Side-chain replacements in a nanobody directed at a DUF2489 domain-containing protein

The target was a DUF2489 domain-containing protein from Pseudomonadota: MISDWTALTALVVSFIAYLEAKKMNKTGEAVQALCSVIDASEKTQTYLQRRAEGAGRDRETEYELAQEWSRAAFIISRINKDLSVRLDQKSQFWRNPETWDAGKGKKVDISLESVKQDAKRLMDSYA

The starting binder was this nanobody, numbered sequentially along the chain: QVQLQESGGGLVQAGGSLRLSCAASGNILSTYIMGWYRQAPGKEREFVAAITRRGNTAYADSVKGRFTISRDNAKNTVYLQMNSLKPEDTAVYYCASISLQYWGQGTQVTVSS

In silico complex, binder last:
Amino acid sequence: MISDWTALTALVVSFIAYLEAKKMNKTGEAVQALCSVIDASEKTQTYLQRRAEGAGRDRETEYELAQEWSRAAFIISRINKDLSVRLDQKSQFWRNPETWDAGKGKKVDISLESVKQDAKRLMDSYA
Amino acid sequence: QVQLQESGGGLVQAGGSLRLSCAASGNILSTYIMGWYRQAPGKEREFVAAITRRGNTAYADSVKGRFTISRDNAKNTVYLQMNSLKPEDTAVYYCASISLQYWGQGTQVTVSS
Repeated sequence: MISDWTALTALVVSFIAYLEAKKMNKTGEAVQALCSVIDASEKTQTYLQRRAEGAGRDRETEYELAQEWSRAAFIISRINKDLSVRLDQKSQFWRNPETWDAGKGKKVDISLESVKQDAKRLMDSYA
Repeated sequence: QVQLQESGGGLVQAGGSLRLSCAASGNILSTYIMGWYRQAPGKEREFVAAITRRGNTAYADSVKGRFTISRDNAKNTVYLQMNSLKPEDTAVYYCASISLQYWGQGTQVTVSS
């Protein structure tokens, strides 16, 4: 379900324009951090949509998702430590999805709502 | 990494139009948000426009209503249609992967009075 992606990406690009107008992206860090979360989330949702449409499991793609979430967690670690931990959990999920499915633990929250909240938290770090 | 090649710059009279193109290559994540920046002599590089892969756009206030950013995802190409050009628009225009904060070599746009 990707019904709100257009609204989220409109918010993101408007916030990027705001940061640039205020000269708040001198090193590129703020925009890179925001984009890293959105990029990883978009790829995750695309994969989940393909799976919902009947595509088979693709371990290579799942490892790539893990790498993208690890990269996002790394970029964000100096900006928002709690957010970085949340993103690293998404990486660990994609590395070993069976562990999450087989255990008593809940699925890592990879919903669009979770992505919206993560993006808002990051934006608040720069507001 | 991403490779960016701008084209379409040149000399144009005030009130005229120009269309810039940027051919991009690289993985989908590095080209998800693309855009244009510009730098006039003696000034800092400034944001002009951005576009997401889904087509959402944003513009600097100085160009709203005159410039239109668009992209062709199949060709991985981004365009900047510049109308009602003013001498103040004279600058080197850089295509950018906004996601990576990476800029191309730039193309010169000169708007004469």

All structures and outcomes described here were predicted by computation, and none was measured experimentally.

The first mutant carried serine in place of Thr31, a CDR1 residue with no consistent target contact. Following this replacement, predicted binding was greatly impaired relative to the parent, the best design so far. No reliable pose emerged, a result the contacts did not explain.

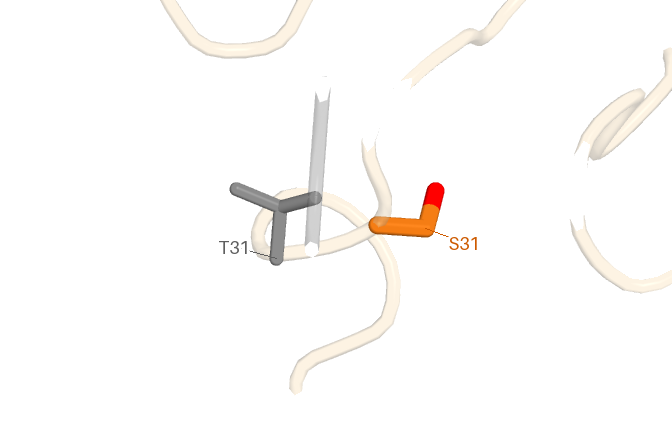
Serine in place of binder Thr31, with the old side chain gray and the new one orange; target residues, blue in close-ups, are too distant to appear. Here and below, any dashes link polar atoms that lie close in one sampled model; the description keeps to bonds found in a majority of the models.

The next replacement was glycine in place of Gln101, which lay in CDR3 against target Gly28 and Val31. Predicted binding worsened sharply, and the binder could not be placed with confidence. This parent may have depended on the glutamine's packing.

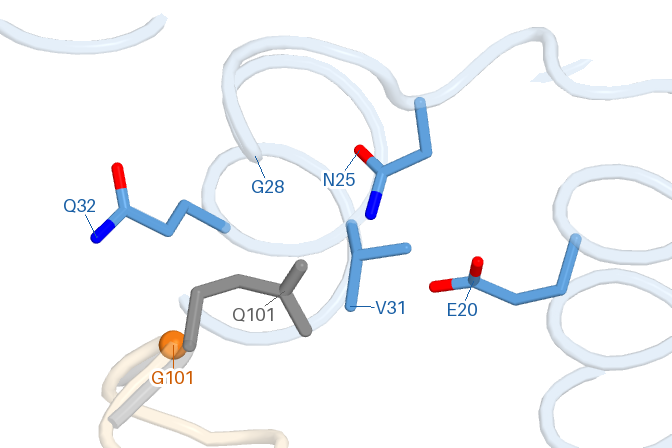
Glycine in place of binder Gln101, overlaid on the parent's pose near target Gly28, Val31 and Gln32.

Threonine was then put in place of Ile33, a CDR1 residue touching target Ile16 and Cys35. The complex was predicted to be much tighter, and this mutant became the parent. Thr33 still touched Cys35 and hydrogen-bonded to target Asp39 through both backbone and side chain. Binder Tyr32 also gained packing against target Asp39 and Glu68, hydrogen-bonding to the latter. A small hydroxyl-bearing residue probably suited the acidic Asp39 better than a hydrocarbon did.

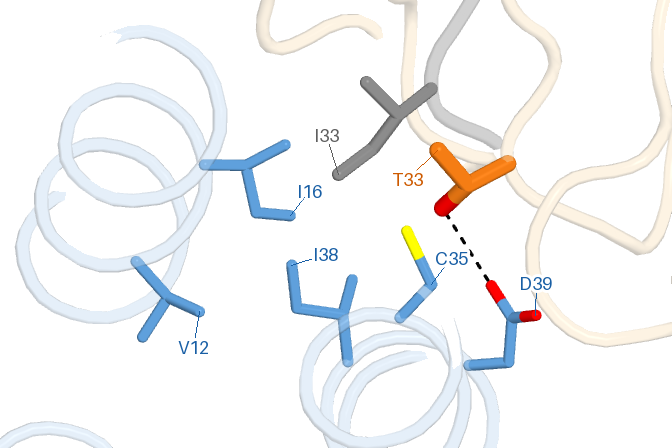
Threonine in place of binder Ile33, with target Ile16, Cys35 and Asp39.

Proline was tried in place of Ser99 in CDR3. The serine rested against target Cys35 and Ser36, hydrogen-bonding through its backbone to Gln32 and Arg71 and through its hydroxyl to Asp39 and Arg71. Carrying proline, the binder formed a far weaker predicted interaction. The pose shifted, Pro99 lay against target Val31 and Cys35, and binder Tyr32 lost its new contacts. Framework contacts appeared, including a salt bridge from binder Glu44 to target Lys22, but apparently could not compensate for proline's lack of a hydroxyl and an amide hydrogen.

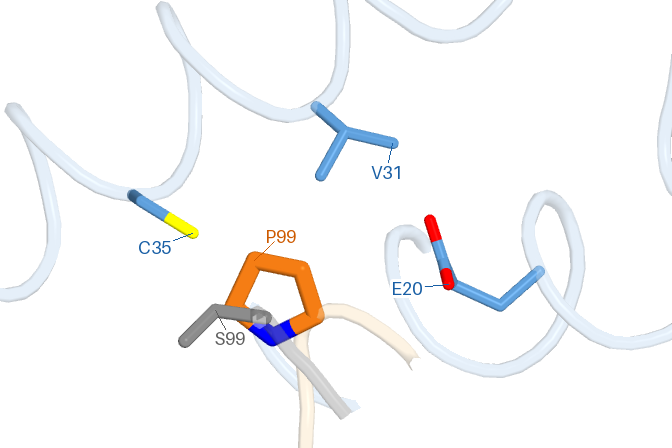
Proline in place of binder Ser99, with the parent overlaid on the mutant's pose near target Glu20, Val31 and Cys35.

One mutant combined leucine in place of Thr33, leucine in place of Arg53 (CDR2) and phenylalanine in place of Ile98 (CDR3). On the target, Thr33 had engaged Cys35 and Asp39, Arg53 had met Glu42, and Ile98 had touched Val31 and Cys35. Once these were replaced, the binder was predicted to bind more loosely. Leu33 touched target Val13, Ile16 and Cys35, Leu53 kept only a backbone bond to Glu42, and Phe98 reached Glu20. Lost hydrogen bonds from position 33 to target Asp39 and from binder Tyr32 to target Glu68 may have contributed, although no replacement was isolated.

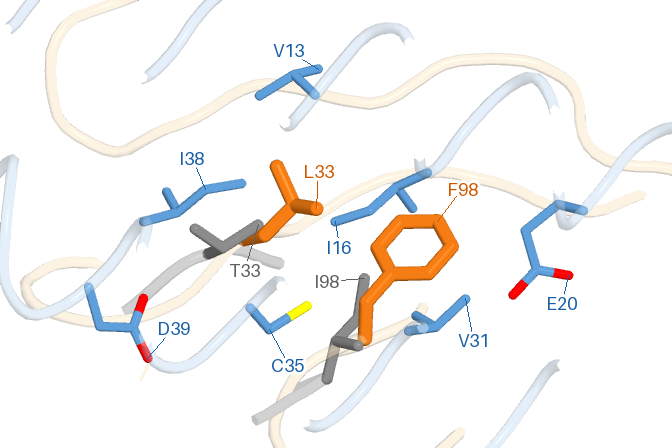
Leucine and phenylalanine in place of binder Thr33 and Ile98, with target Ile16, Glu20, Cys35 and Asp39.

Another combined serine in place of Ala58, a CDR2 residue touching target Val13, with serine in place of Ile98 and valine in place of Ser99, both beside target Cys35. Following these replacements, modelled binding was severely impaired, with no dependable pose. Loss of nonpolar packing or of the hydroxyl at position 99 could have been responsible.

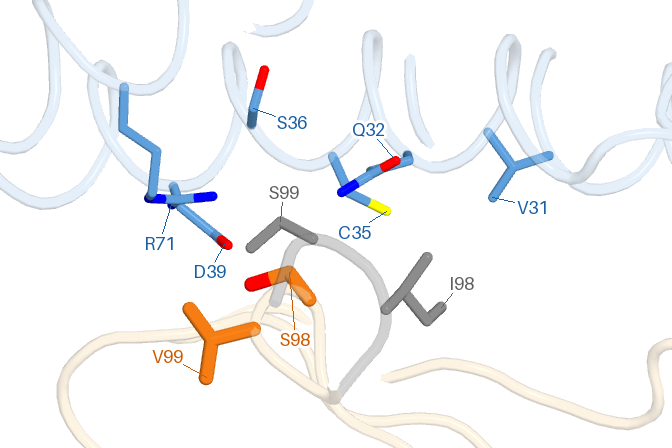
Serine and valine in place of binder Ile98 and Ser99, with target Val31, Cys35 and Asp39.

Next came isoleucine in place of Asn56, a CDR2 residue lying against target Thr9 and Ala10. Predicted binding improved, and the replacement joined Thr33 in the parent. Ile56 kept those contacts and also reached target Thr6, suggesting that a branched nonpolar side chain better covered the methyl groups on this helix face.

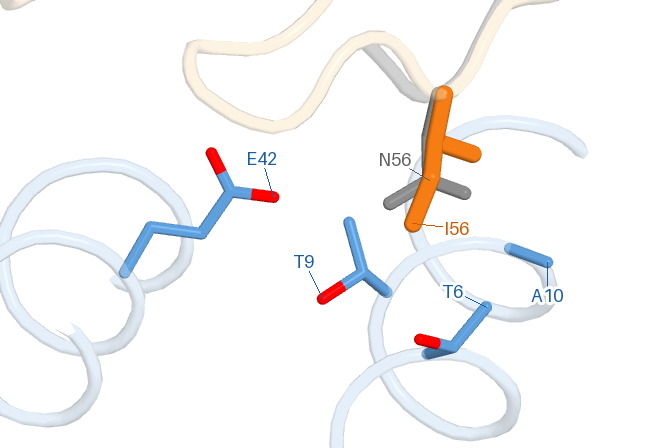
Isoleucine in place of binder Asn56, with target Thr6, Thr9 and Ala10.

Methionine was put in place of Thr57, a CDR2 residue that only grazed target Val13. The complex was predicted to be about as tight as before, and the parent was retained. Methionine made equally little contact, so this position probably contributed little.

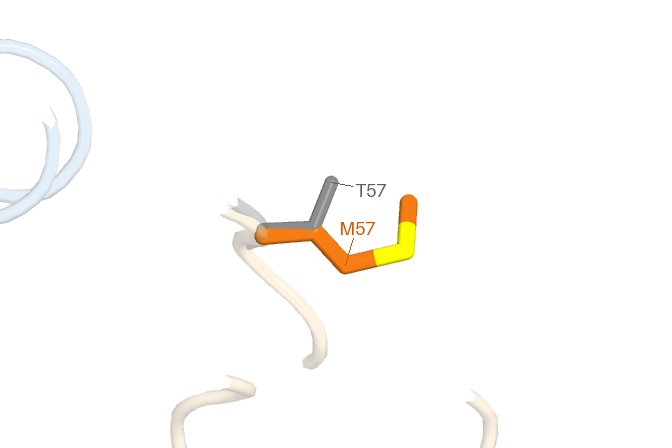
Methionine in place of binder Thr57, with no target residue near enough to draw.

Asparagine was tried in place of Thr33, the partner of target Cys35 and Asp39. Carrying it, the binder had a much weaker predicted interaction and no credible pose. Polarity alone seemed insufficient here, and threonine's compact shape probably mattered too.

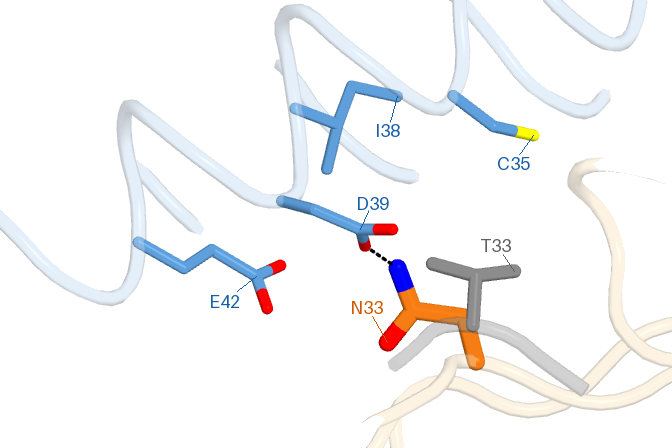
Asparagine in place of binder Thr33, with target Cys35, Ile38 and Asp39.

Tyrosine was introduced in place of Ser99, which bonded to target Gln32, Asp39 and Arg71. With this change, the binder was expected to bind far more loosely. Its placement was uncertain, perhaps because the ring could not fit where the serine had sat.

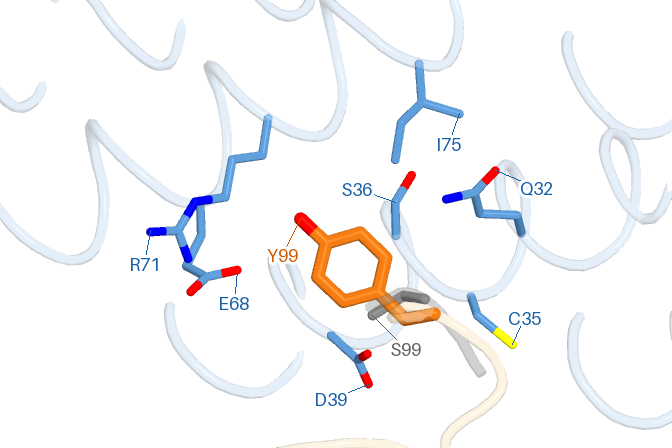
Tyrosine in place of binder Ser99, with target Ser36, Asp39 and Arg71.

Phenylalanine in place of Ser99 altered the same hydrogen-bonded site. Following this replacement, computed binding fell steeply, and no trustworthy pose was found. The likely cause was added bulk together with the absence of a hydroxyl.

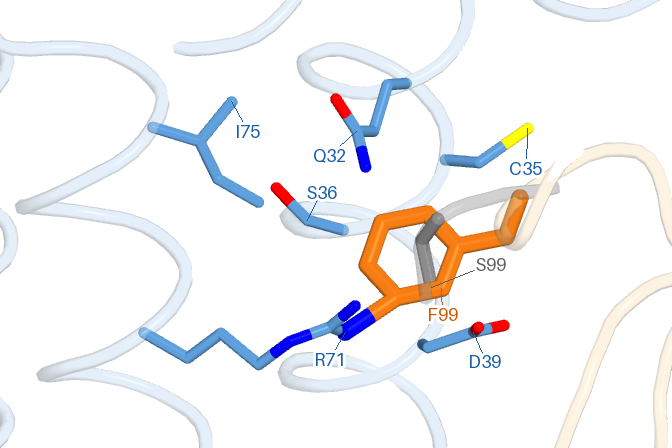
Phenylalanine in place of binder Ser99, with target Cys35, Asp39 and Arg71.

A further mutant had tyrosine in place of Arg54, a CDR2 residue that packed against and hydrogen-bonded to target Glu42 and Gln45. Predicted binding worsened. Tyr54 kept the packing and bonded to the target backbone at Glu42 and Thr46, but the original hydrogen bonds disappeared, as did the side-chain bond from binder Ser99 to target Arg71. A flexible, positive side chain may have better suited the surroundings of Glu42.

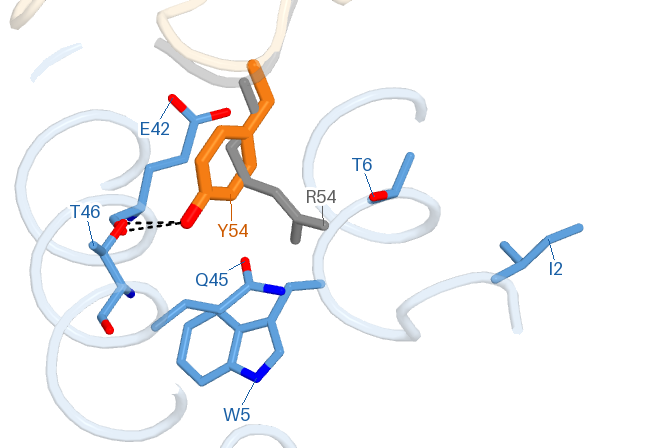
Tyrosine in place of binder Arg54, with target Glu42, Gln45 and Thr46.

Leucine was put in place of Thr52 in CDR2, which touched target Thr9, Ile38 and Glu42 and hydrogen-bonded to the glutamate. The resulting complex was predicted to be far looser, and its geometry was unresolved. Leucine removed the hydroxyl and probably crowded the site.

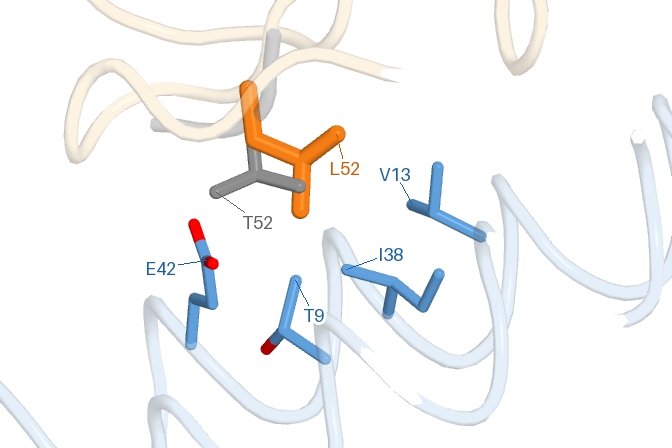
Leucine in place of binder Thr52, with target Thr9, Ile38 and Glu42.

Threonine was tried in place of Ser99, whose hydroxyl bonded to target Asp39 and Arg71. The predicted interaction roughly matched that of the parent, which was kept. Thr99 still bonded to target Gln32 and Asp39 and added bonds to the backbone of Cys35 and Ser36, while target Arg71 bonded to binder Tyr32 instead. A small hydroxyl-bearing side chain thus appeared to be what the site required.

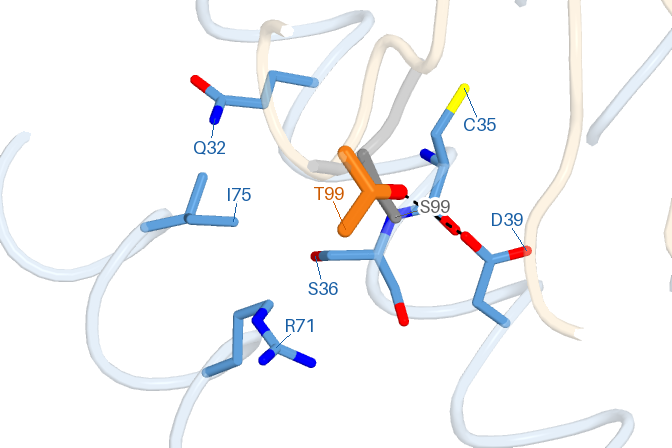
Threonine in place of binder Ser99, with target Gln32, Cys35, Ser36 and Asp39.

Glutamate was introduced in place of Thr33, next to target Cys35 and Asp39. Once it was present, the binder was predicted to bind much more loosely and had no well-defined pose. The longer, negative side chain was probably repelled by Asp39.

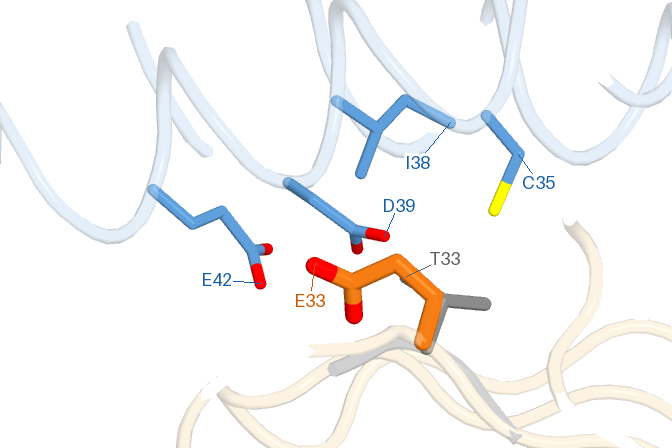
Glutamate in place of binder Thr33, overlaid on the parent's pose near target Cys35, Asp39 and Glu42.

Lysine in place of Arg53, serine in place of Arg54 and glycine in place of Ser99 came together. The arginines had between them engaged target Glu42, Gln45 and Thr46, while the serine bonded to Gln32, Asp39 and Arg71. Following these replacements, predicted binding was greatly impaired, without a reliable pose. Polar contacts were probably lost from both loops, but their effects could not be separated.

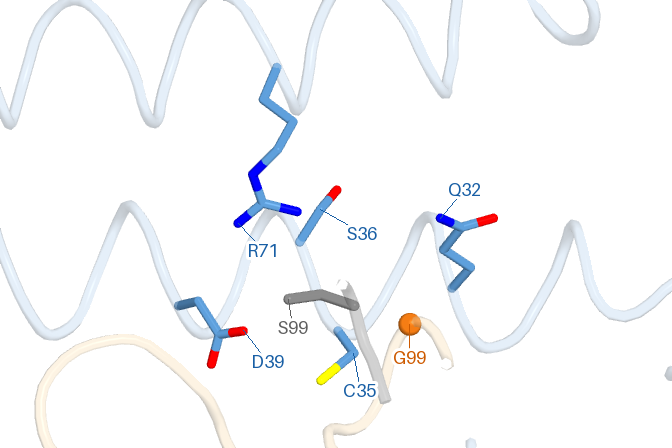
Glycine in place of binder Ser99, overlaid on the parent's pose near target Gln32, Asp39 and Arg71.

A CDR3 mutant bore valine in place of Ile98, phenylalanine in place of Ser99 and valine in place of Leu100. Flanking the hydrogen-bonded serine, Ile98 had touched target Cys35, and Leu100 target Arg71. Modelled binding worsened drastically, and no convincing arrangement emerged. Phe99 had done likewise alone and may have sufficed here.

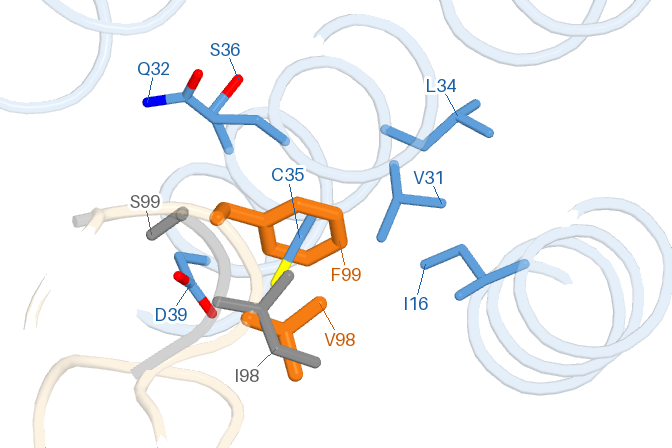
Valine and phenylalanine in place of binder Ile98 and Ser99, overlaid on the parent's pose near target Val31, Cys35 and Asp39.

Serine was put in place of Tyr32 in CDR1, which lay against target Asp39 and bonded to Glu68. The complex was predicted to be about as tight as before, and the parent stood. Ser32 only brushed Asp39, and binder Ser99 lost its bonds to target Arg71, but a new salt bridge from binder Arg53 to target Glu68 may have compensated.

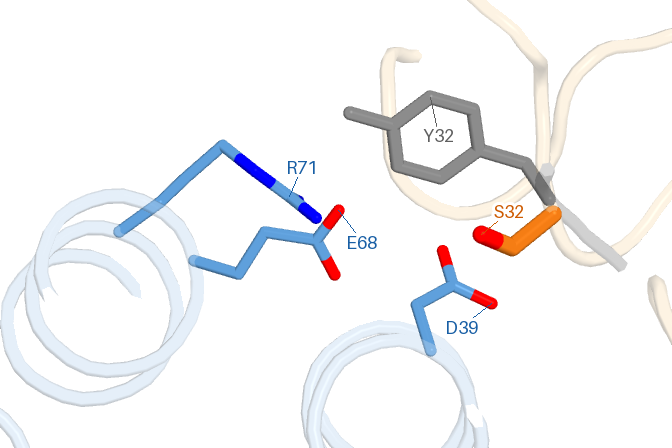
Serine in place of binder Tyr32, with target Asp39, Glu68 and Arg71.

Serine in place of Thr31, alanine in place of Arg53 and glycine in place of Gln101 were then combined. Thr31 had no stable contact, Arg53 engaged target Glu42 and Thr46, and Gln101 touched target Gln32. Carrying all three, the binder formed a stronger predicted interaction and became the parent. Ala53 kept the backbone bond to Glu42, Ser31 grazed target Asp39 and Lys43, and Gly101 scarcely met Gln32. These contacts did not explain the gain, and no single replacement could be credited. Ser31 and Gly101 had each been very unfavorable in the starting binder, so their effects apparently depended on the surrounding sequence.

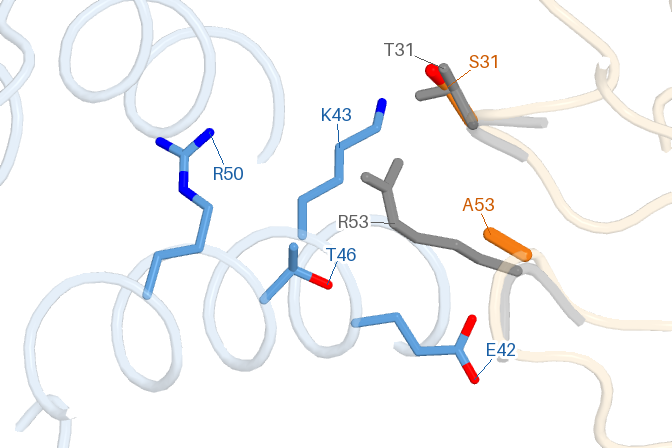
Serine and alanine in place of binder Thr31 and Arg53, with target Glu42, Lys43 and Thr46.

The best design overall carried Ser31, Thr33, Ala53, Ile56 and Gly101, had a confidently modelled interface, and was predicted to bind far better than the starting nanobody: QVQLQESGGGLVQAGGSLRLSCAASGNILSSYTMGWYRQAPGKEREFVAAITARGITAYADSVKGRFTISRDNAKNTVYLQMNSLKPEDTAVYYCASISLGYWGQGTQVTVSS

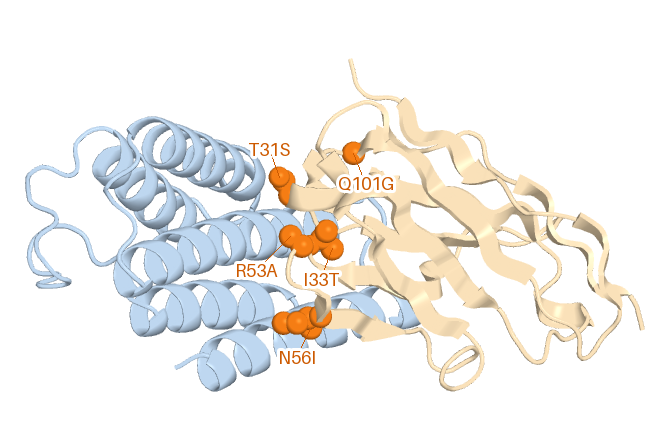
The whole final complex, with the target pale blue, the binder pale orange and side chains that differ from the start as orange spheres.

The predictions favored small hydroxyl-bearing residues facing the target's acidic helix: threonine at binder position 33 and serine or threonine at 99 for Asp39, and threonine at 52 for Glu42. They also preferred isoleucine at 56, against target Thr6, Thr9 and Ala10, and arginine over tyrosine at 54. Binder Tyr37 and Phe47, never varied, met the target around Glu20, while binder Ala58, Ile98 and Leu100 supplied nonpolar packing. Positions 32 and 57 tolerated the replacements tried, and position 53 kept its backbone bond without a long side chain. The predictions argued against proline or aromatic rings at 99, leucine at 52, and larger side chains at 33, whether nonpolar, amide or acidic.